Mutating a nanobody against a head-tail connector protein

The target is a head-tail connector protein from Bacillaceae, or possibly one domain of it: MKDDLLTLCKRQLRFEIDESDQDEDLNFLIESTKEELIKSGVEDDESKMYKRLVVLMVQKAYEGEETPKNLDKSIQALILKLKSW

Its binding site is a largely helical surface, rich in acidic residues and bordered by loops. The starting binder is a nanobody of 121 residues: QVQLVESGGGSVQAGGSLRLSCAASGVTGNIVYMGWFRQAPGKQREFVAAILIWFGGPYYADSVKGRFTITRDNAKNTMYLQMDSLKPEDTAVYYCNAFISLRKKRAKTYWGQGTQVTVSS

Modelled complex:
């Protein structure tokens, strides 16, 4: 089975997989990220690249200023790849 | 210890305005988002508005779009909800919440105690 966005976000943020206390908050971040991507011209095509982009943006929102410095570059690169055409 | 304190509730006539505040104290980490929910008597709690700190938003429930404005004062960890063109249907207890990531701990959702808003015809 393909992992869903919630599971991927938990893995990226190093949550234990069976931990569910923050599911509502993580799902809110996921949906908010999807809305922002639509505004930027990126549609949910269910690709692995799109899922990766959502996960990285959720990580940025969650970690704030402690985000790894390469994260912004990775996000921009993925937006450019998915936004074309 | 994180605390959220709402203020600014009260009674107004329809068409009036109120401004709610939610002050966060005891925060030693990253505020991921802050938001407002409301609960009218006999109804389920419903989303009103939210603001993400690092990107995106603000976000509004359809029933309040164009009438309510959420803003944040980053320096004070305080969120505001400007409520204009109020209707009797907006009568409810308004709760603020915040999803806060603390240093060396996972993020946690905090809720205020609520503030009453009453809009009369």
């Amino acid at each position: 089975m393909k992992d869903d966005l919630l599971t991927l976000c938990k893995r990226q943020l190093r949550f234990e997989i069976d931990e569910s206390d923050q599911d509502e908050d993580l799902n809110f971040l996921i949906e908010s990220t999807k809305e922002e991507l639509i505004k930027s011209g990126v549609e949910d095509d269910e690709s692995k690249m799109y899922k990766r982009l959502v996960v990285l943006m959720v990580q940025k929102a969650y970690e704030g200023e402690e985000t790894p410095k390469n994260l912004d570059k990775s996000i921009q690169a993925l937006i450019l790849k998915l936004k074309s055409w | 210890q994180v605390q959220l304190v709402e203020s600014g509730g009260g009674s107004v006539q329809a068409g009036g305005s109120l401004r709610l505040s939610c002050a966060a104290s005891g925060v030693t980490g990253n505020i991921v988002y802050m938001g407002w929910f409301r609960q009218a008597p006999g109804k389920q709690r419903e989303f009103v508005a939210a603001i993400l700190i690092w990107f995106g938003g603000p976000y509004y429930a359809d029933s309040v779009k164009g009438r309510f404005t959420i803003t944040r004062d980053n320096a004070k960890n305080t969120m505001y909800l400007q409520m204009d063109s109020l209707k009797p249907e907006d009568t409810a207890v308004y709760y603020c919440n915040a999803f806060i990531s603390l240093r060396k701990k996972r993020a946690k959702t905090y809720w205020g105690q609520g503030t009453q808003v009453t809009v009369s015809s």

All structures and outcomes here are computed, not measured, and real binding may differ. Residues are numbered sequentially along each chain, not by an antibody scheme. Each candidate mutates the reference, meaning the best binder so far, and is compared with it.

1. Could Y59H cost the binder some of its grip on the target? Result: No, the predicted grip stays as before. In CDR2, Y59 lies against target S32 and E35 and hydrogen-bonds to E36 and the S32 backbone. Histidine touches F28 and bonds to S32 and E35, apparently an even trade between polar rings. The reference keeps Y59.

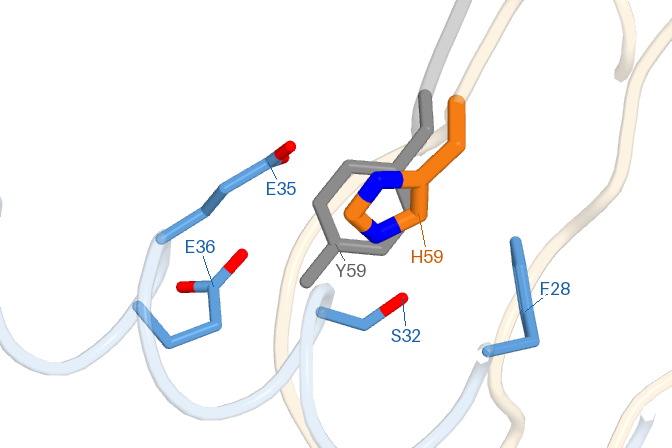
Y59H beside target F28, S32, E35 and E36, with the old side chain gray, the new one orange and target residues blue. Dashes in these pictures mark polar contacts in a single prediction; the text counts only contacts that most of the models share.

2. Does Y33R weaken binding? Result: No, modelled binding looks unaffected. Y33, in CDR1, hydrogen-bonds to target D25 and rests against F28. Arginine forms a salt bridge with D25 and still reaches F28, so it seems to fill both roles. Y33 stays.

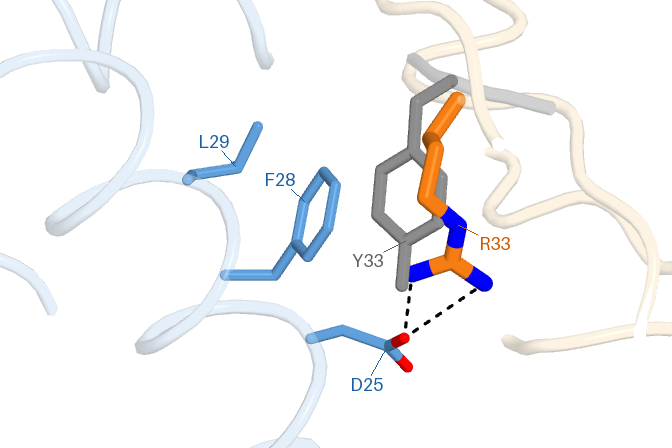
Y33R with target D25, F28 and L29.

3. Is L52G a gain, a loss or neutral for binding? Result: A predicted loss. L52, in CDR2, covers target F28, L29 and S32. With glycine the binder has no reliable placement, probably because this greasy patch loses its partner. The reference is unchanged.

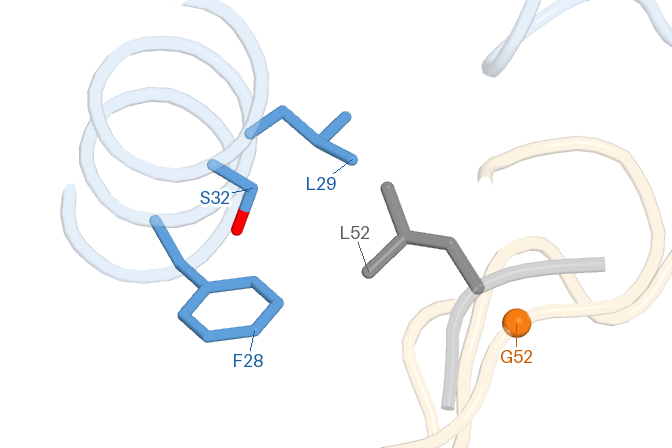
L52G with target F28, L29 and S32.

4. What is the effect of N30E on binding? Result: Strongly negative, by prediction. N30, in CDR1, hydrogen-bonds to the backbone of target A61 and Y62. The mutant cannot be positioned with confidence. Glutamate lacks the amide's hydrogen-bond donor and brings negative charge near target E63 and E65, either of which could be responsible. N30 stays.

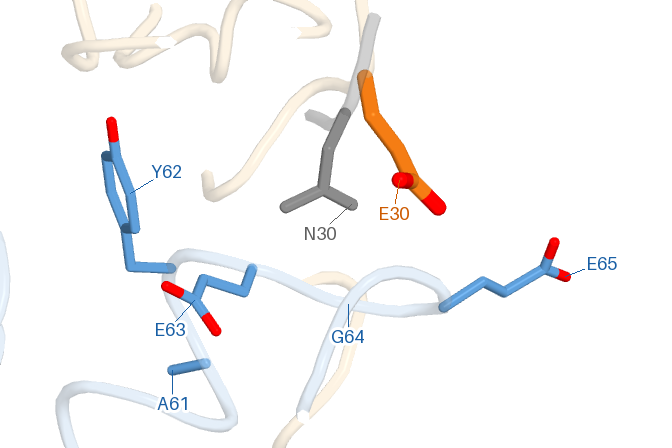
N30E with target residues A61 through E65.

5. Could S101K loosen the binder's hold? Result: No, the hold is expected to tighten. S101, in CDR3, touches only target Y62, whereas lysine also reaches E63. A long, positive side chain plausibly suits this acidic edge, even though binder A50 leaves target F28 and Y59 loses its bond to target E36. This candidate becomes the reference.

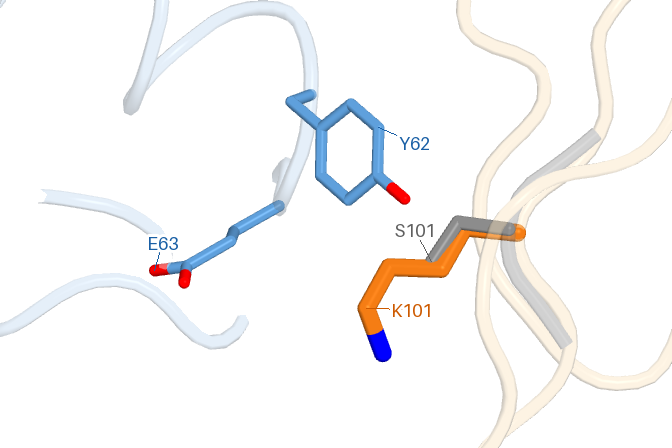
S101K with target Y62 and E63.

6. Does L52V/P58A weaken binding? Result: No, it strengthens predicted binding. Valine keeps leucine's contacts with target F28 and L29 but gives up S32. Neither proline nor alanine at 58 steadily touches the target. Binder A50 returns to target F28 and Y59 regains its bond to target E36, suggesting that CDR2 settles differently. Neither mutation can be credited alone, and both are carried forward.

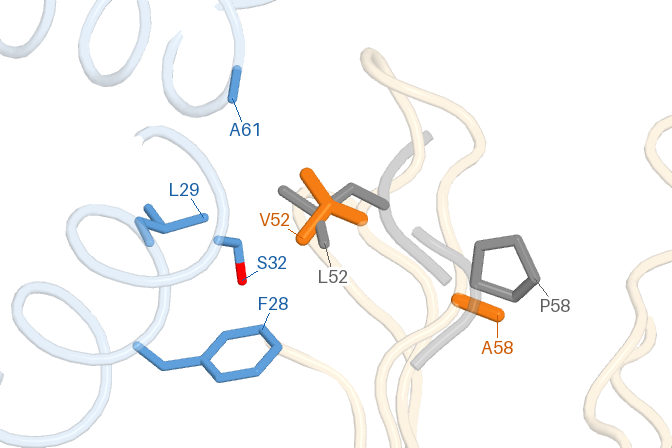
L52V/P58A with target F28, L29, S32 and A61.

7. Should Y33G be labelled a gain, a loss or neutral? Result: A computed loss. Glycine makes no lasting contact where tyrosine engages target D25 and F28. Since arginine is tolerated, the position seems to need a long side chain with a polar end, not necessarily a ring. The reference keeps Y33.

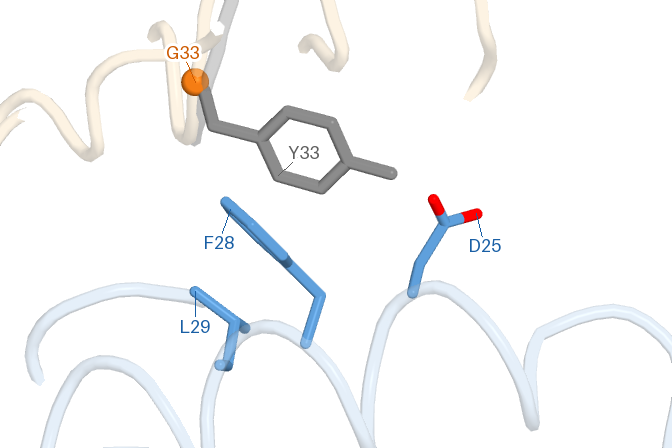
Y33G with target D25, F28 and L29.

8. What does R106P do to binding? Result: Neutral, as modelled. R106, in CDR3, lies against target F15 and pairs with E19, while proline only grazes Q22 and Y62. Those arginine contacts appear dispensable here, for no evident reason. The mutation is not adopted.

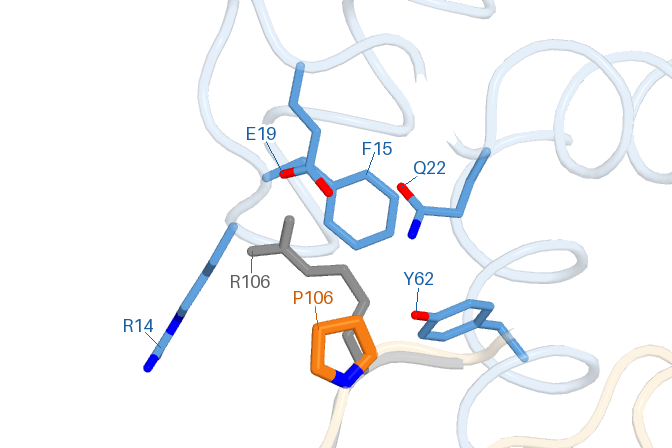
R106P with target R14, F15, E19, Q22 and Y62.

9. Could G57K cost the binder some grip? Result: No, the computed grip is about the same. G57, in CDR2, just brushes target E36. Lysine forms a salt bridge with it, and binder T109 adds a hydrogen bond to target Q22. The new charge pair may only repay the cost of replacing a flexible glycine. G57 stays.

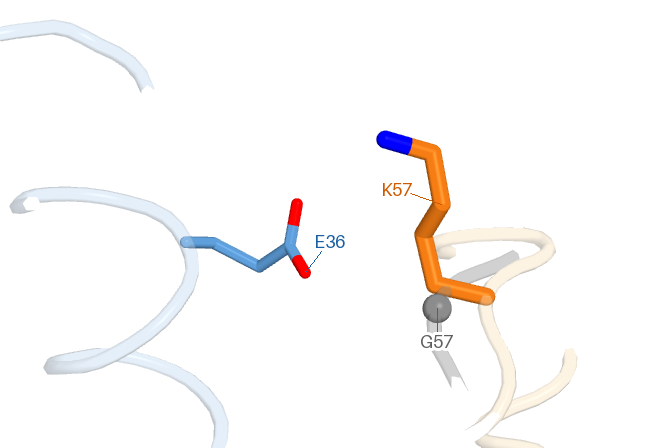
G57K with target E36.

10. Does A107R weaken binding? Result: No, it is predicted to strengthen it. A107, in CDR3, touches target Y62 and uses its backbone to bond to Q22 and Y62. Arginine lies along F15, Q22 and Y62 and pairs with E19, taking over F15 and E19 from binder R106. Framework R45 also gains a salt bridge with target E24. Arginine's long stem and charged tip seem to suit this aromatic and acidic corner. This is the new reference.

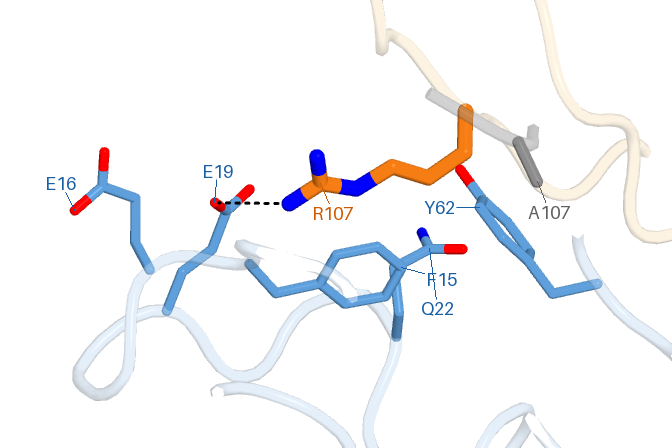
A107R with target F15, E16, E19, Q22 and Y62.

11. Is T109E a gain, a loss or neutral? Result: A large predicted loss. T109, in CDR3, hydrogen-bonds to target Q22 and D25. With glutamate, no dependable binding arrangement emerges, most likely because an acid beside D25 replaces a hydrogen bond with repulsion. T109 is retained.

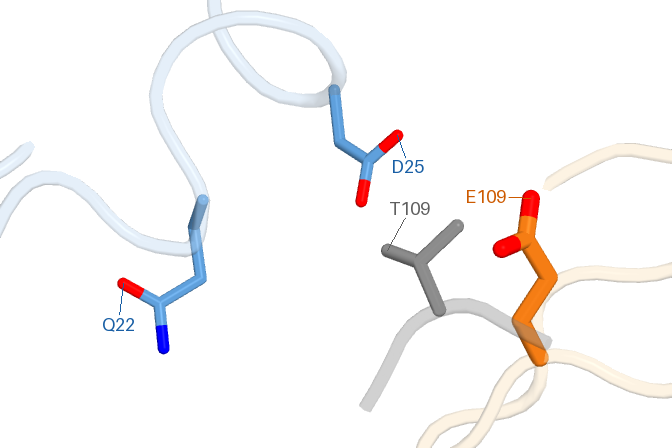
T109E with target Q22 and D25.

12. What is the effect of G57I? Result: Negative, by prediction. Like glycine, isoleucine hardly reaches target E36, and binder Y59 loses some contact with that residue. A branched, greasy side chain may constrain the loop without the compensating charge pair that lysine offers. The reference keeps G57.

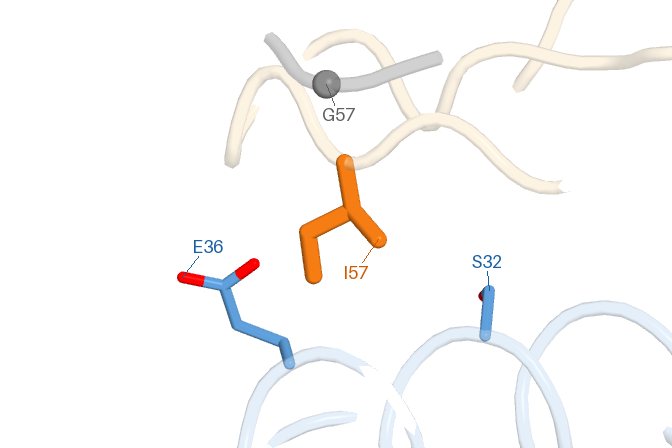
G57I with target S32 and E36.

13. Could K101T/R107G loosen the binder's grip? Result: Yes, the modelled grip loosens. Threonine stays against target Y62 and bonds to its backbone, but lacks the salt bridge K101 now makes with target E66. Glycine offers only backbone bonds to Q22 and Y62. Binder R106 recovers target E19, while R45 loses target E24. Removing positive charge may be the cause, but the two mutations' shares cannot be separated. Neither is kept.

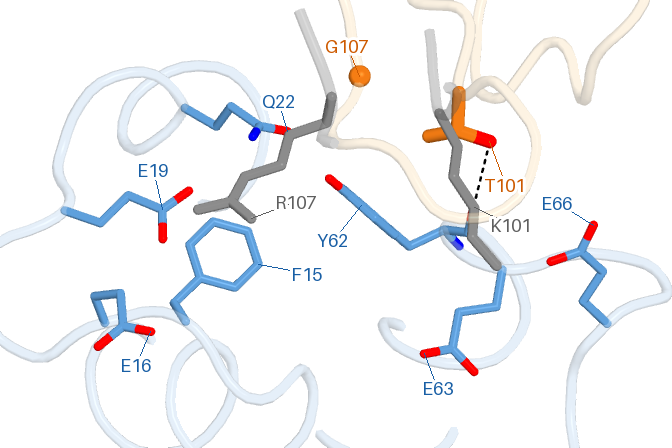
K101T/R107G with target F15, E16, E19, Q22, Y62, E63 and E66.

14. Does F99N weaken binding? Result: Yes, predicted binding falls sharply. F99, in CDR3, sits among target Q22, D25, L29 and Y62. With asparagine the binder's placement becomes uncertain, presumably because a small polar group cannot fill the ring's partly hydrophobic seat. F99 stays.

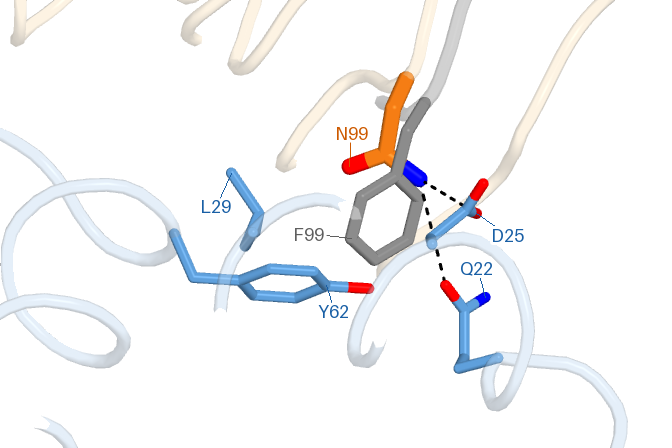
F99N with target Q22, D25, L29 and Y62.

15. Does R107P count as a gain, a loss or neutral? Result: An expected loss. Proline touches target Y62 and makes a backbone bond to Q22, but gives up F15 and the E19 salt bridge. Binder R45 again parts from target E24. Together with the alanine comparison, this suggests that arginine's reach and charge matter here. The reference keeps R107.

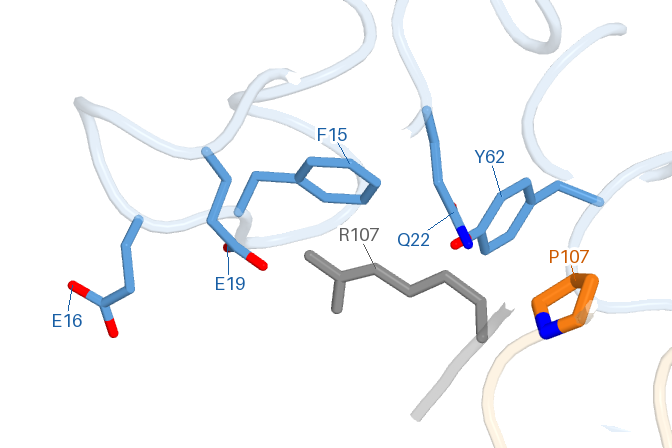
R107P with target F15, E16, E19, Q22 and Y62.

16. What effect does W54Y have on binding? Result: Neutral, as computed. W54, in CDR2, spreads over target K60, A61, G64 and E65. Tyrosine retains K60 and G64 and adds a hydrogen bond to K60, which may offset its smaller footprint. The reference is unchanged.

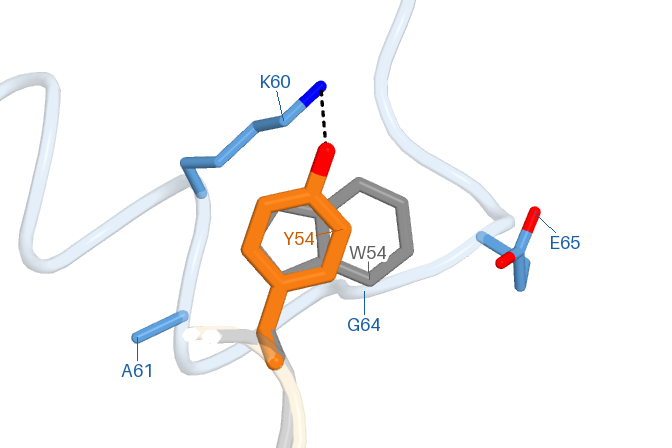
W54Y with target K60, A61, G64 and E65.

17. Could W54A cost the binder some of its hold? Result: No, the predicted hold tightens. Of tryptophan's partners, alanine keeps only target A61. Elsewhere, binder Y33 reaches target L29 and K101 adds a salt bridge with target E63. A bulky ring, whether tryptophan or tyrosine, may keep the rest of the binder from seating as well, though the contacts do not establish this. This candidate becomes the reference.

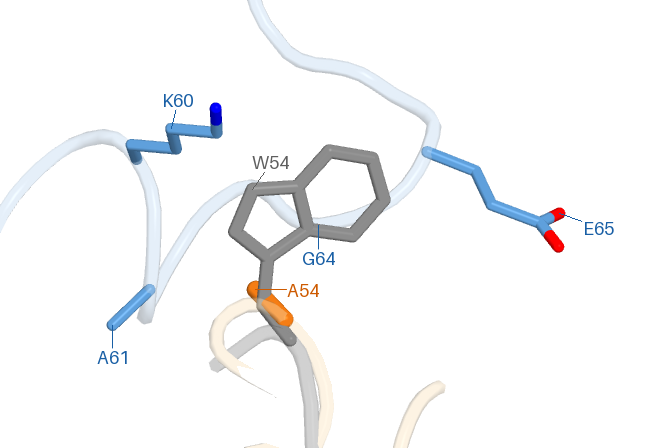
W54A with target K60, A61, G64 and E65.

18. Does V52T weaken binding? Result: Yes, modelled binding is far weaker. Valine touches target F28 and L29, but threonine keeps only F28. Binder Y33 also loses target L29, and F55 loses target T33. The two side chains are similar in shape, so the likely problem is a hydroxyl on a hydrophobic patch. V52 stays.

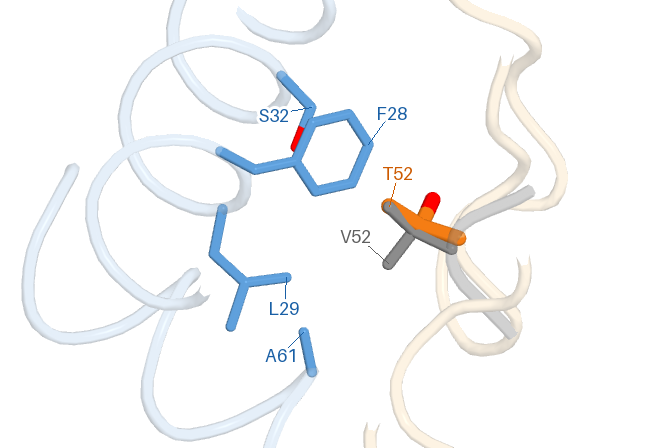
V52T with target F28, L29, S32 and A61.

19. Is Y59M a gain, a loss or neutral? Result: A predicted loss. Methionine keeps target F28, S32 and E35 and adds E31, but cannot make tyrosine's hydrogen bond to E36. The salt bridges from binder R45 and K101 to target E24 and E63 also disappear. Since histidine is tolerated earlier, a hydrogen-bonding ring seems to serve better than a flexible, nonpolar chain. Y59 is retained.

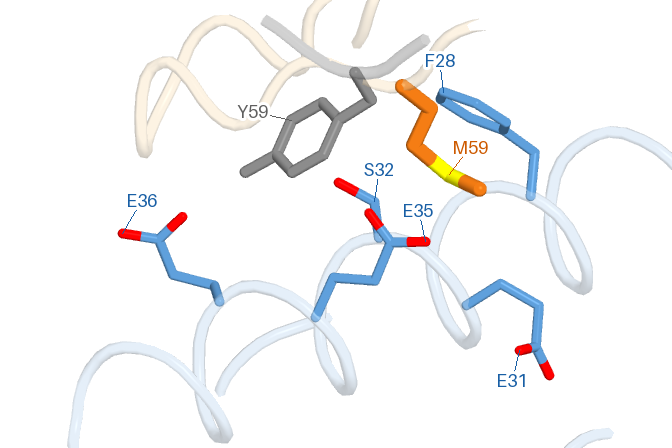
Y59M with target F28, E31, S32, E35 and E36.

The best design overall is candidate 17, carrying L52V/W54A/P58A/S101K/A107R. It is predicted to bind far better than the starting nanobody, with a confidently modelled interface: QVQLVESGGGSVQAGGSLRLSCAASGVTGNIVYMGWFRQAPGKQREFVAAIVIAFGGAYYADSVKGRFTITRDNAKNTMYLQMDSLKPEDTAVYYCNAFIKLRKKRRKTYWGQGTQVTVSS

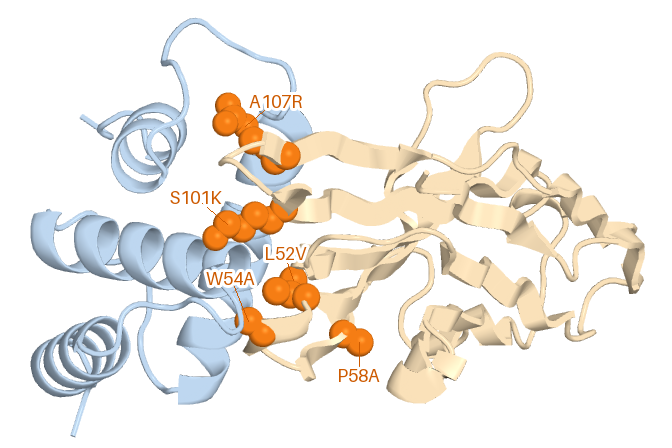
The final complex, with the target pale blue, the binder pale orange and side chains that differ from the start as orange spheres.

The predictions favor a binder that covers target F28, L29 and Y62 with nonpolar groups and meets the surrounding acids with positive charges or hydrogen bonds. At the center, they favor a hydrophobic residue such as valine at binder position 52 and phenylalanine at 99. Position 33 takes tyrosine or arginine to span target D25 and F28, and 59 takes a hydrogen-bonding ring. Binder V32 and F55 also contact the target, but their importance is untested.

Around the edge, the predictions favor lysine at binder position 101, facing target E63 and E66, and arginine at 107, facing target F15 and E19. Alanine does better than a large ring at 54, while extra salt bridges from 33 or 57 bring no clear benefit. They argue against glutamate in place of binder N30 or T109, threonine at 52, asparagine at 99, glycine at 33 or 52, isoleucine at 57, methionine at 59 and proline at 107.